# Shaping a minibinder against a Microlunatus acetyltransferase

The starting design is an 86-residue helical minibinder that lays a loop along an extended stretch of its target, a GNAT superfamily N-acetyltransferase from Microlunatus. All structures and binding effects here are computed, not measured.

Target: MATSELHDSAVRVLSAAFLDDPVLSWAFPDRQTRPTALNLVLAAFLRNGRLRTIEDGDRLRAVAVWCSPAEHEVPAPDQPDPVLIPHLGRLAELGRLLDDRYPGDADHRYLRVIGVGPKDRGRGYGGALLAEGLAECDAAGLPAYLEASAPRNAALYARHGFRPYGPPIQLPDGPELFPLWREPAPKITNRTESRP

Starting binder: MTAEEVRNNAAWYVGFNFTLESLLREIEKFKKRLEEEEDEEVKEALEDLLDLLEELAEKRRRRREAWEERERRRDRRGDRRDRRRR

Folding the sequences together gives this model.
């Protein structure tokens, strides 16, 4: 119940954050109806992953969903939602291209989505939330993987140690996506003696 | 079920990364549907859909096997810090 309300709020924040995202604009070209399609897709992503948030007061500022390899897959609903049917051609192309590049045989953590509410951008919330998730990756000794959907985020990811994972993905008549990989930070351990 | 509806199902399974369990359930559903179908265009679409679903399921199976093998190796070492200890 409280978790369901949190997930609904998270979907709303992410939908607003991705409203003008180049890749999702390509998949859902009608901006007026795009939010309905975004809500469906983003709600599906939240069902099988680990939600991380930054809250300030009673307001969600930033939302991320992280997945282990076991959480990368999502349970199928019985039928496609009718809202998505006109878009299945583009969604299939996107899904195929992403799946071809996904590092499915390597252990890692996958950043499925990260977004900051439009009114809260430019205050460091995205970077802070990303840093928190990457600290968890470092503690586990695990790499991180993501597909960047907008060039404006590339500098943020590079500052956090993400490097290109193969060439960009070119969507037909659309933008590029940028698969990125980050090795965990090394742990420092005394090898022979304690130090004060 | 029309051939177009079958082809929409194919795009659905390509567009989203569904679990192995979901894919196996769908394979059994469509095999049963194929056995009952008499329309040749629909049968051909169902055969194509089943071929796709089997490919996707095999890909998911390989990913799960790799993940499970990595977990077994980690468990055999018996230490959450085994990457640093020798």
């Amino acid at each position: 119940m409280a978790t369901s309300e949190l997930h609904d709020s998270a979907v709303r924040v992410l939908s607003a954050a991705f409203l003008d995202d180049p890749v999702l604009s390509w998949a859902f070209p009608d901006r007026q109806t795009r939010p309905t399609a975004l809500n469906l897709v983003l709600a599906a992503f939240l069902r099988n992953g680990r939600l991380r948030t930054i809250e300030d007061g009673d307001r969600l500022r930033a939302v991320a969903v992280w997945c282990s390899p076991a959480e990368h897959e999502v349970p199928a609903p019985d039928q496609p939602d009718p809202v998505l049917i006109p878009h299945l051609g583009r969604l299939a192309e996107l899904g195929r291209l992403l799946d071809d590049r996904y590092p499915g045989d390597a252990d890692h953590r996958y950043l499925r989505v990260i977004g900051v509410g439009p009114k809260d951008r430019g205050r460091g919330y995205g970077g802070a939330l990303l840093a928190e998730g990457l600290a968890e990756c470092d503690a586990a000794g695990l790499p991180a993987y993501l597909e960047a959907s907008a060039p404006r985020n590339a500098a943020l990811y590079a500052r956090h140690g993400f490097r290109p994972y193969g060439p960009p993905i070119q969507l037909p008549d659309g933008p590029e996506l940028f698969p990125l990989w980050r090795e965990p930070a090394p742990k420092i351990t005394n090898r022979t003696e304690s130090r004060p | 079920m029309t051939a177009e509806e079958v082809r929409n199902n194919a795009a659905w399974y390509v567009g989203f990364n569904f679990t192995l369990e979901s894919l196996l359930r769908e394979i059994e559903k469509f095999k049963k549907r194929l056995e009952e179908e008499e329309d040749e265009e629909v049968k051909e679409a169902l055969e194509d859909l089943l071929d796709l679903l089997e490919e996707l399921a095999e890909k998911r199976r390989r990913r799960r096997e790799a993940w499970e093998e990595r977990e077994r190796r980690r468990d055999r070492r018996g230490d959450r810090r085994d990457r640093r200890r020798r």

Binder helix 1 rests against target Leu84, Leu88 and Ala92. The following loop, binder Phe16 to Thr19, forms backbone hydrogen bonds with target Val74, while helix 3 faces the acidic Asp99 and Asp107. Mutations always refer to the binder, and each step builds on the best design so far.

## The loop and its flanking helices

We begin with p.Asn17Pro. Asn17 hydrogen-bonds to target His72, contacts Glu73 and pairs its backbone with Val74. With this mutation in place, the binder is predicted to outperform the starting design, so it is kept. Pro17 retains the backbone pairing and meets target His72 and Phe45, and binder Phe16 also reaches Phe45. The rigid ring may hold the loop in a suitable shape.

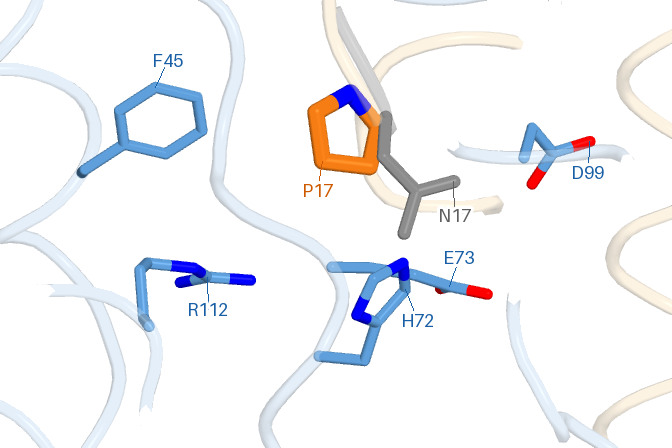
p.Asn17Pro near target Phe45, His72 and Glu73, with the old side chain gray, the new one orange and target residues blue. These views use one predicted model apiece and draw its polar contacts as dashes; the text follows the consensus of the predictions, so the two can differ.

Next, p.Val14Tyr accompanies p.Arg74Val. Val14 lies against target Ala92 and Arg96, and binder Arg74 forms a salt bridge with Asp107. The pair seems to hurt predicted binding and is dropped. Tyr14 keeps only Ala92, binder Val74 has no stable partner, and the loop loses contacts with target Leu91 and Phe45. Either mutation could be responsible.

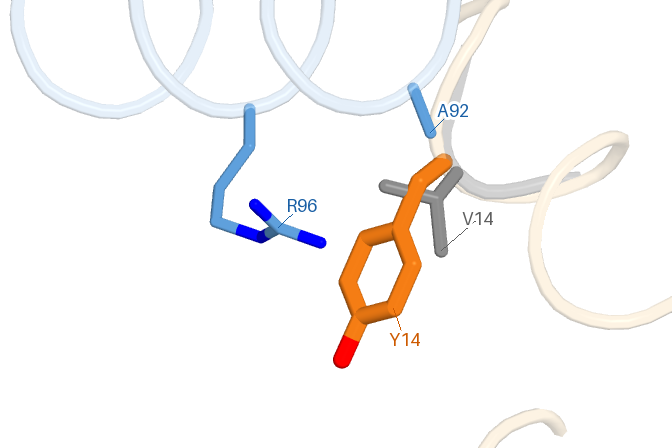
p.Val14Tyr beside target Ala92 and Arg96.

Then p.Arg63Lys replaces an arginine that pairs with target Asp99 and leans on Tyr102 and Gly104. Should the binder carry it, its affinity is expected to fall, so arginine stays. Lys63 loses the salt bridge and only grazes target His72, Glu73 and Tyr102. Since the charge is unchanged, arginine's reach and flat guanidinium group probably matter.

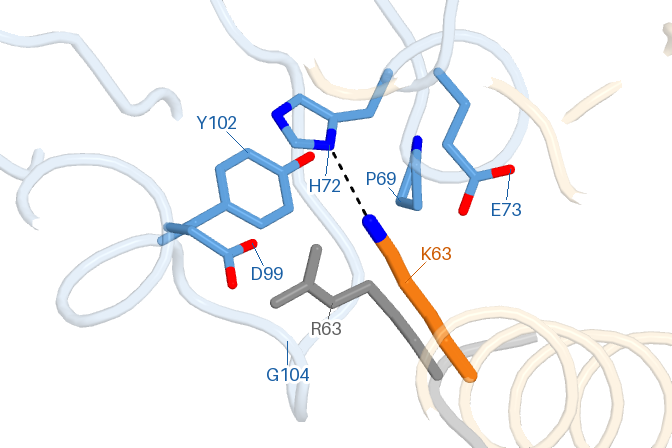
p.Arg63Lys with target Asp99, Tyr102 and Gly104.

The mutation p.Asn8Trp enlarges a residue that just brushes target Ile85 and Leu88. Once it is made, the modelled binder grips about as tightly as the best design so far, and Asn8 remains. Trp8 does settle against both residues, so added contact need not mean added affinity.

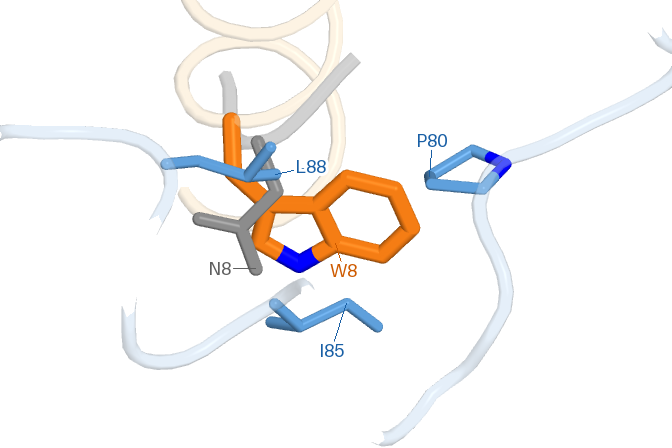
p.Asn8Trp beside target Pro80, Ile85 and Leu88.

Back in the loop, p.Phe16Tyr joins p.Pro17Lys. Phe16 nestles among target Val41, Phe45 and Leu91, while Pro17 contacts Phe45, His72 and the Val74 backbone. As I read the prediction, this is a large loss for binding, and it is discarded. No reliable pose emerges. A hydroxyl in a greasy site and a more flexible loop are both plausible causes.

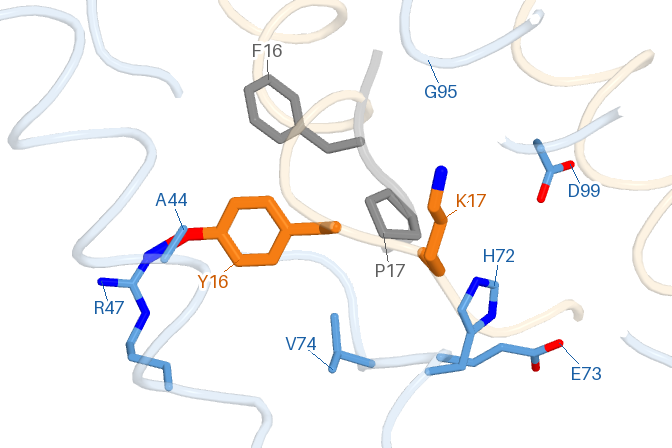
p.Pro17Lys and p.Phe16Tyr near target Ala44, His72, Glu73 and Val74.

Another step combines p.Asn8Leu, p.Ala11Ile, p.Val14Arg and p.Phe16Tyr. Asn8 and Ala11 sit at target Leu88, Val14 at Ala92 and Arg96, and Phe16 in its hydrophobic site. Note that this set is expected to weaken the complex greatly, so it is left behind. Leu8 skims Leu88, Ile11 rests on it, and Arg14 lies near the like-charged Arg96. Tyr16 abandons its site for target Val74, which suggests a poor fit for the hydroxyl, though no step tests it alone.

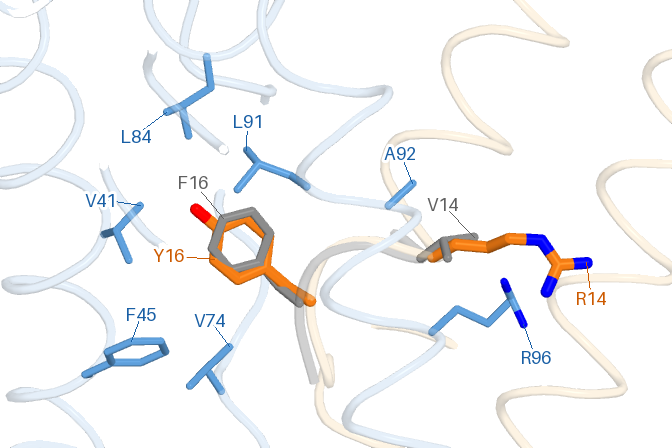
p.Phe16Tyr and p.Val14Arg with target Val41, Phe45, Val74, Leu91, Ala92 and Arg96.

## From the helical periphery to the loop

In helix 4, p.Arg83His alters a residue with no lasting target contact. With it in place, the binder roughly matches the best design so far in predicted binding, and it is not adopted. His83 finds no partner either, which presumably explains the indifference.

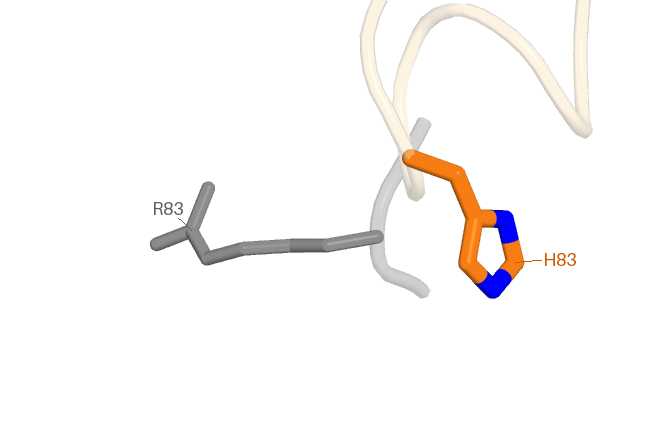
p.Arg83His, with the old binder laid onto the new pose and no target residue close enough to draw.

Now p.Gly15Ala, p.Phe16Glu, p.Phe18Tyr and p.Arg63Ala arrive together. Gly15 lightly touches target Leu91, Ala92 and Gly95, and Phe16 fills its hydrophobic site. Phe18 covers target Val74, Ala76 and Pro77, and Arg63 pairs with Asp99. The combination seems to hurt modelled binding severely and is rejected. The binder's placement becomes uncertain. Putting a charge among nonpolar residues and deleting a salt bridge are likely costs, but their shares are unknown.

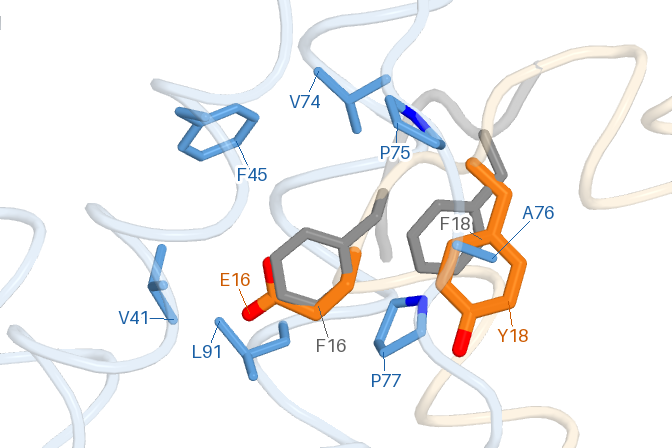
p.Phe16Glu and p.Phe18Tyr, laid onto the earlier design's pose, near target Val41, Phe45, Pro77 and Leu91.

The next step pairs p.Gly15Ala with p.Trp67Arg. Gly15 again only skims the target helix around Leu91, while Trp67 contacts target Pro69 and Asp107. Should the binder carry both, its predicted affinity rises, and this becomes the best design so far. Ala15 meets Leu91 and Arg67 stays on Pro69, although binder Pro17 loses Phe45 and Arg64 loses a salt bridge to Glu73. Alanine may steady the helix, and arginine may suit the acidic surroundings.

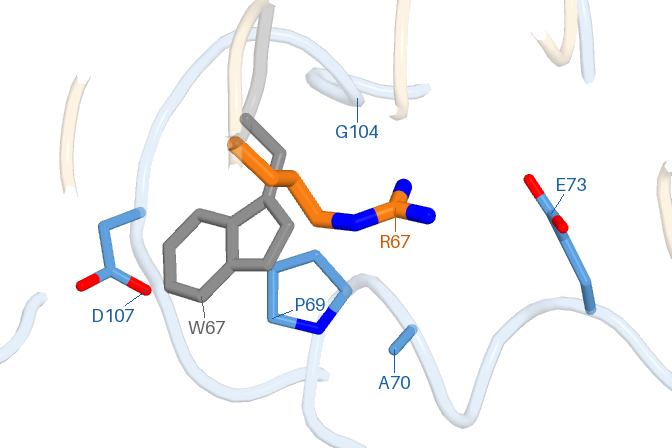
p.Trp67Arg near target Pro69, Glu73 and Asp107.

Consider p.Pro17Thr with p.Phe18Gly. Pro17 contacts target His72 and the Val74 backbone, and Phe18 spans Val74 to Pro77. Once these are made, the binder is predicted to grip far more loosely, so neither is kept. Both new residues make only glancing contact, and binder Thr19 also loses its backbone bond to Val74. The two rings probably help keep the loop seated.

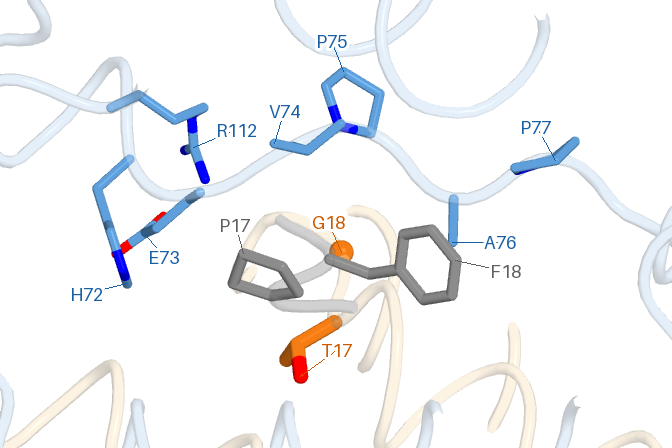
p.Phe18Gly and p.Pro17Thr along target His72 to Pro77.

## The helical faces and their acidic and hydrophobic neighbors

Here the mutations are p.Asn8Asp, p.Pro17Phe, p.Lys59Gln and p.Ala66Asp. Asn8 brushes target Ile85 and Leu88, Pro17 sits at His72 and Val74, Lys59 bridges Asp99 and Asp100, and Ala66 touches Asp105. To my eye, the computed result is a heavy loss for binding, and the set is abandoned. There is no dependable pose to inspect. Losing the proline could contribute, as could making helix 3 more negative opposite an acidic surface.

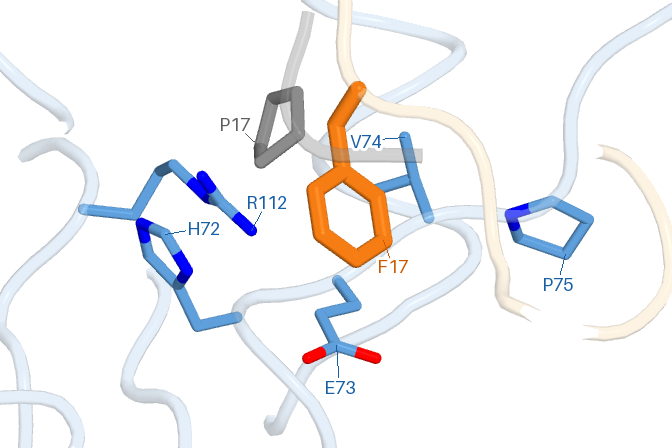
p.Pro17Phe, laid onto the earlier design's pose, near target His72, Glu73 and Val74.

Next come p.Asn8Ala and p.Arg25Asn. Asn8 makes its faint contacts with target Ile85 and Leu88, while Arg25 hydrogen-bonds to the Ala76 backbone. The pair is expected to leave the complex about as strong as before, and is not carried forward. Ala8 grazes Leu88 and Asn25 loses the bond, suggesting that neither original side chain is essential.

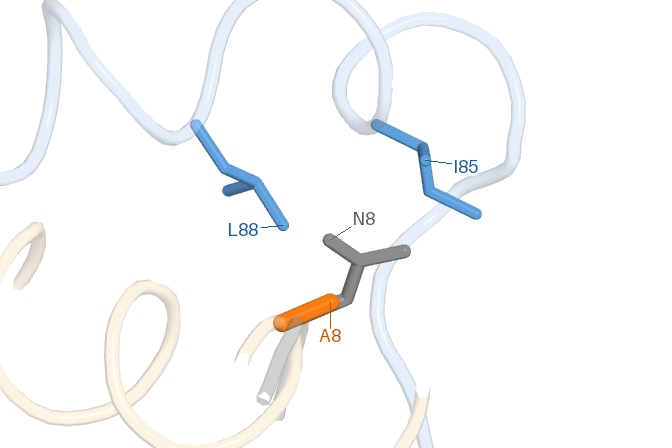
p.Asn8Ala beside target Ile85 and Leu88.

Then p.Asn8Phe is tried with p.Leu20Lys. Asn8 is marginally in touch with target Ile85 and Leu88, as Leu20 is with Glu73. With both in place, the modelled binder falls far short of the best design so far, which stands. The pose shifts: Phe8 meets target Pro77, Pro80 and Leu88, while binder Trp12 leaves Pro80, Leu84 and Leu88 for Ala44 and Val74. Lys20 has no steady partner. Since tryptophan is tolerated at position 8, bulk alone is an unlikely cause, and Leu20 may support the binder's fold.

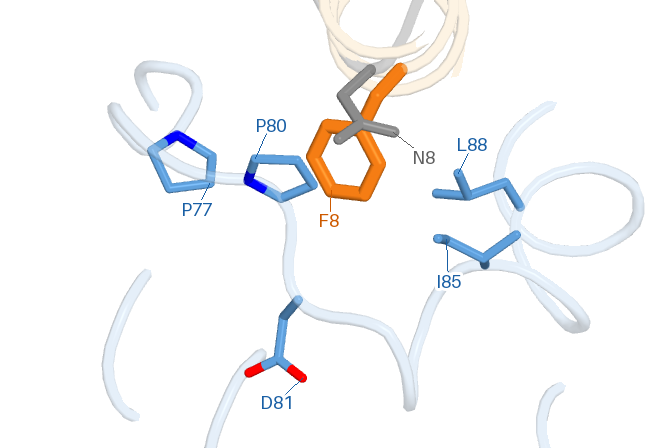
p.Asn8Phe near target Pro77, Pro80 and Leu88, with the old binder laid onto the new pose.

The mutation p.Ala66Phe enlarges a residue resting on target Asp105. It seems not to matter for predicted binding, so alanine stays. Phe66 touches the same aspartate, which probably offers a ring little to bury.

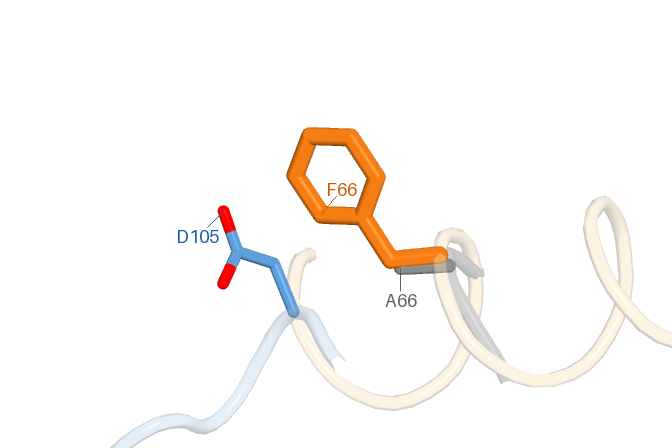
p.Ala66Phe beside target Asp105.

Now take p.Asn9His, p.Ala11Leu, p.Val14Glu and p.Arg70Trp. Asn9 has no stable contact, Ala11 touches target Leu88, and Val14 lies against Ala92 and Arg96. Arg70 contacts Ala106 and hydrogen-bonds to the Asp105 backbone. Should the binder carry all four, its affinity is expected to rise, and they are kept. His9 reaches target Pro80, Leu11 spans Leu88 and Ala92, Glu14 forms a salt bridge with Arg96, and Trp70 covers Ala106 and Asp107. Binder Arg64 also regains Glu73. Broader packing and complementary charge plausibly help, though no single mutation can be credited.

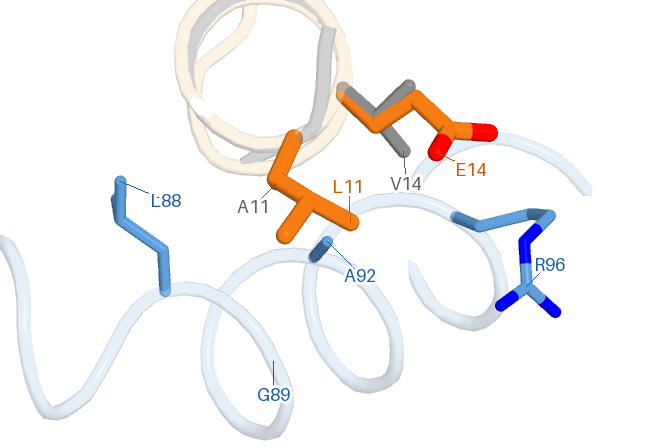
p.Val14Glu and p.Ala11Leu with target Leu88, Ala92 and Arg96.

## What the target asks of a binder

The overall best design carries p.Asn9His, p.Ala11Leu, p.Val14Glu, p.Ala15's replacement of glycine, p.Asn17Pro, p.Trp67Arg and p.Arg70Trp. It is predicted to bind far better than the start, with a confidently modelled interface.

Final binder: MTAEEVRNHALWYEAFPFTLESLLREIEKFKKRLEEEEDEEVKEALEDLLDLLEELAEKRRRRREAREEWERRRDRRGDRRDRRRR

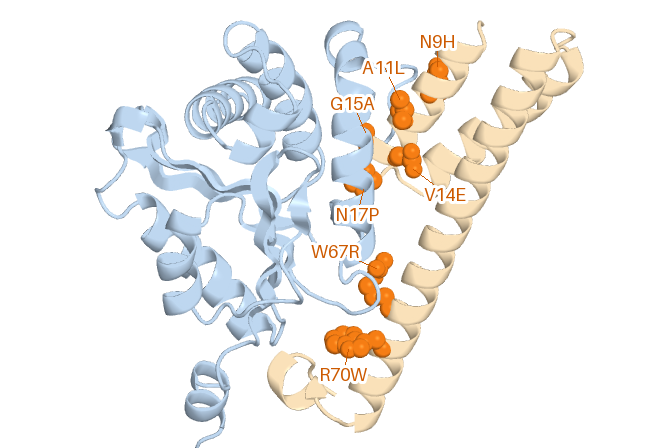
The final complex, with the target pale blue, the binder pale orange and side chains that differ from the start as orange spheres.

The predictions favor a loop with proline at binder position 17, flanked by Phe16 and Phe18, and with Pro17 and Thr19 pairing their backbones with target Val74. On helix 1, they favor nonpolar Leu11, Trp12 and Ala15 against the target's Leu84, Leu88 and Leu91, with an acid at position 14 facing Arg96. On helix 3, they favor basic residues toward target Glu73, Asp99 and Asp100, particularly arginine at position 63.

Binder positions 8, 25, 66 and 83 appear to tolerate some change, without predicted benefit. Avoid lysine at 63, and be wary of polar groups at 16 or of replacing Pro17, Phe18 or Leu20, although those warnings rest on combined mutations.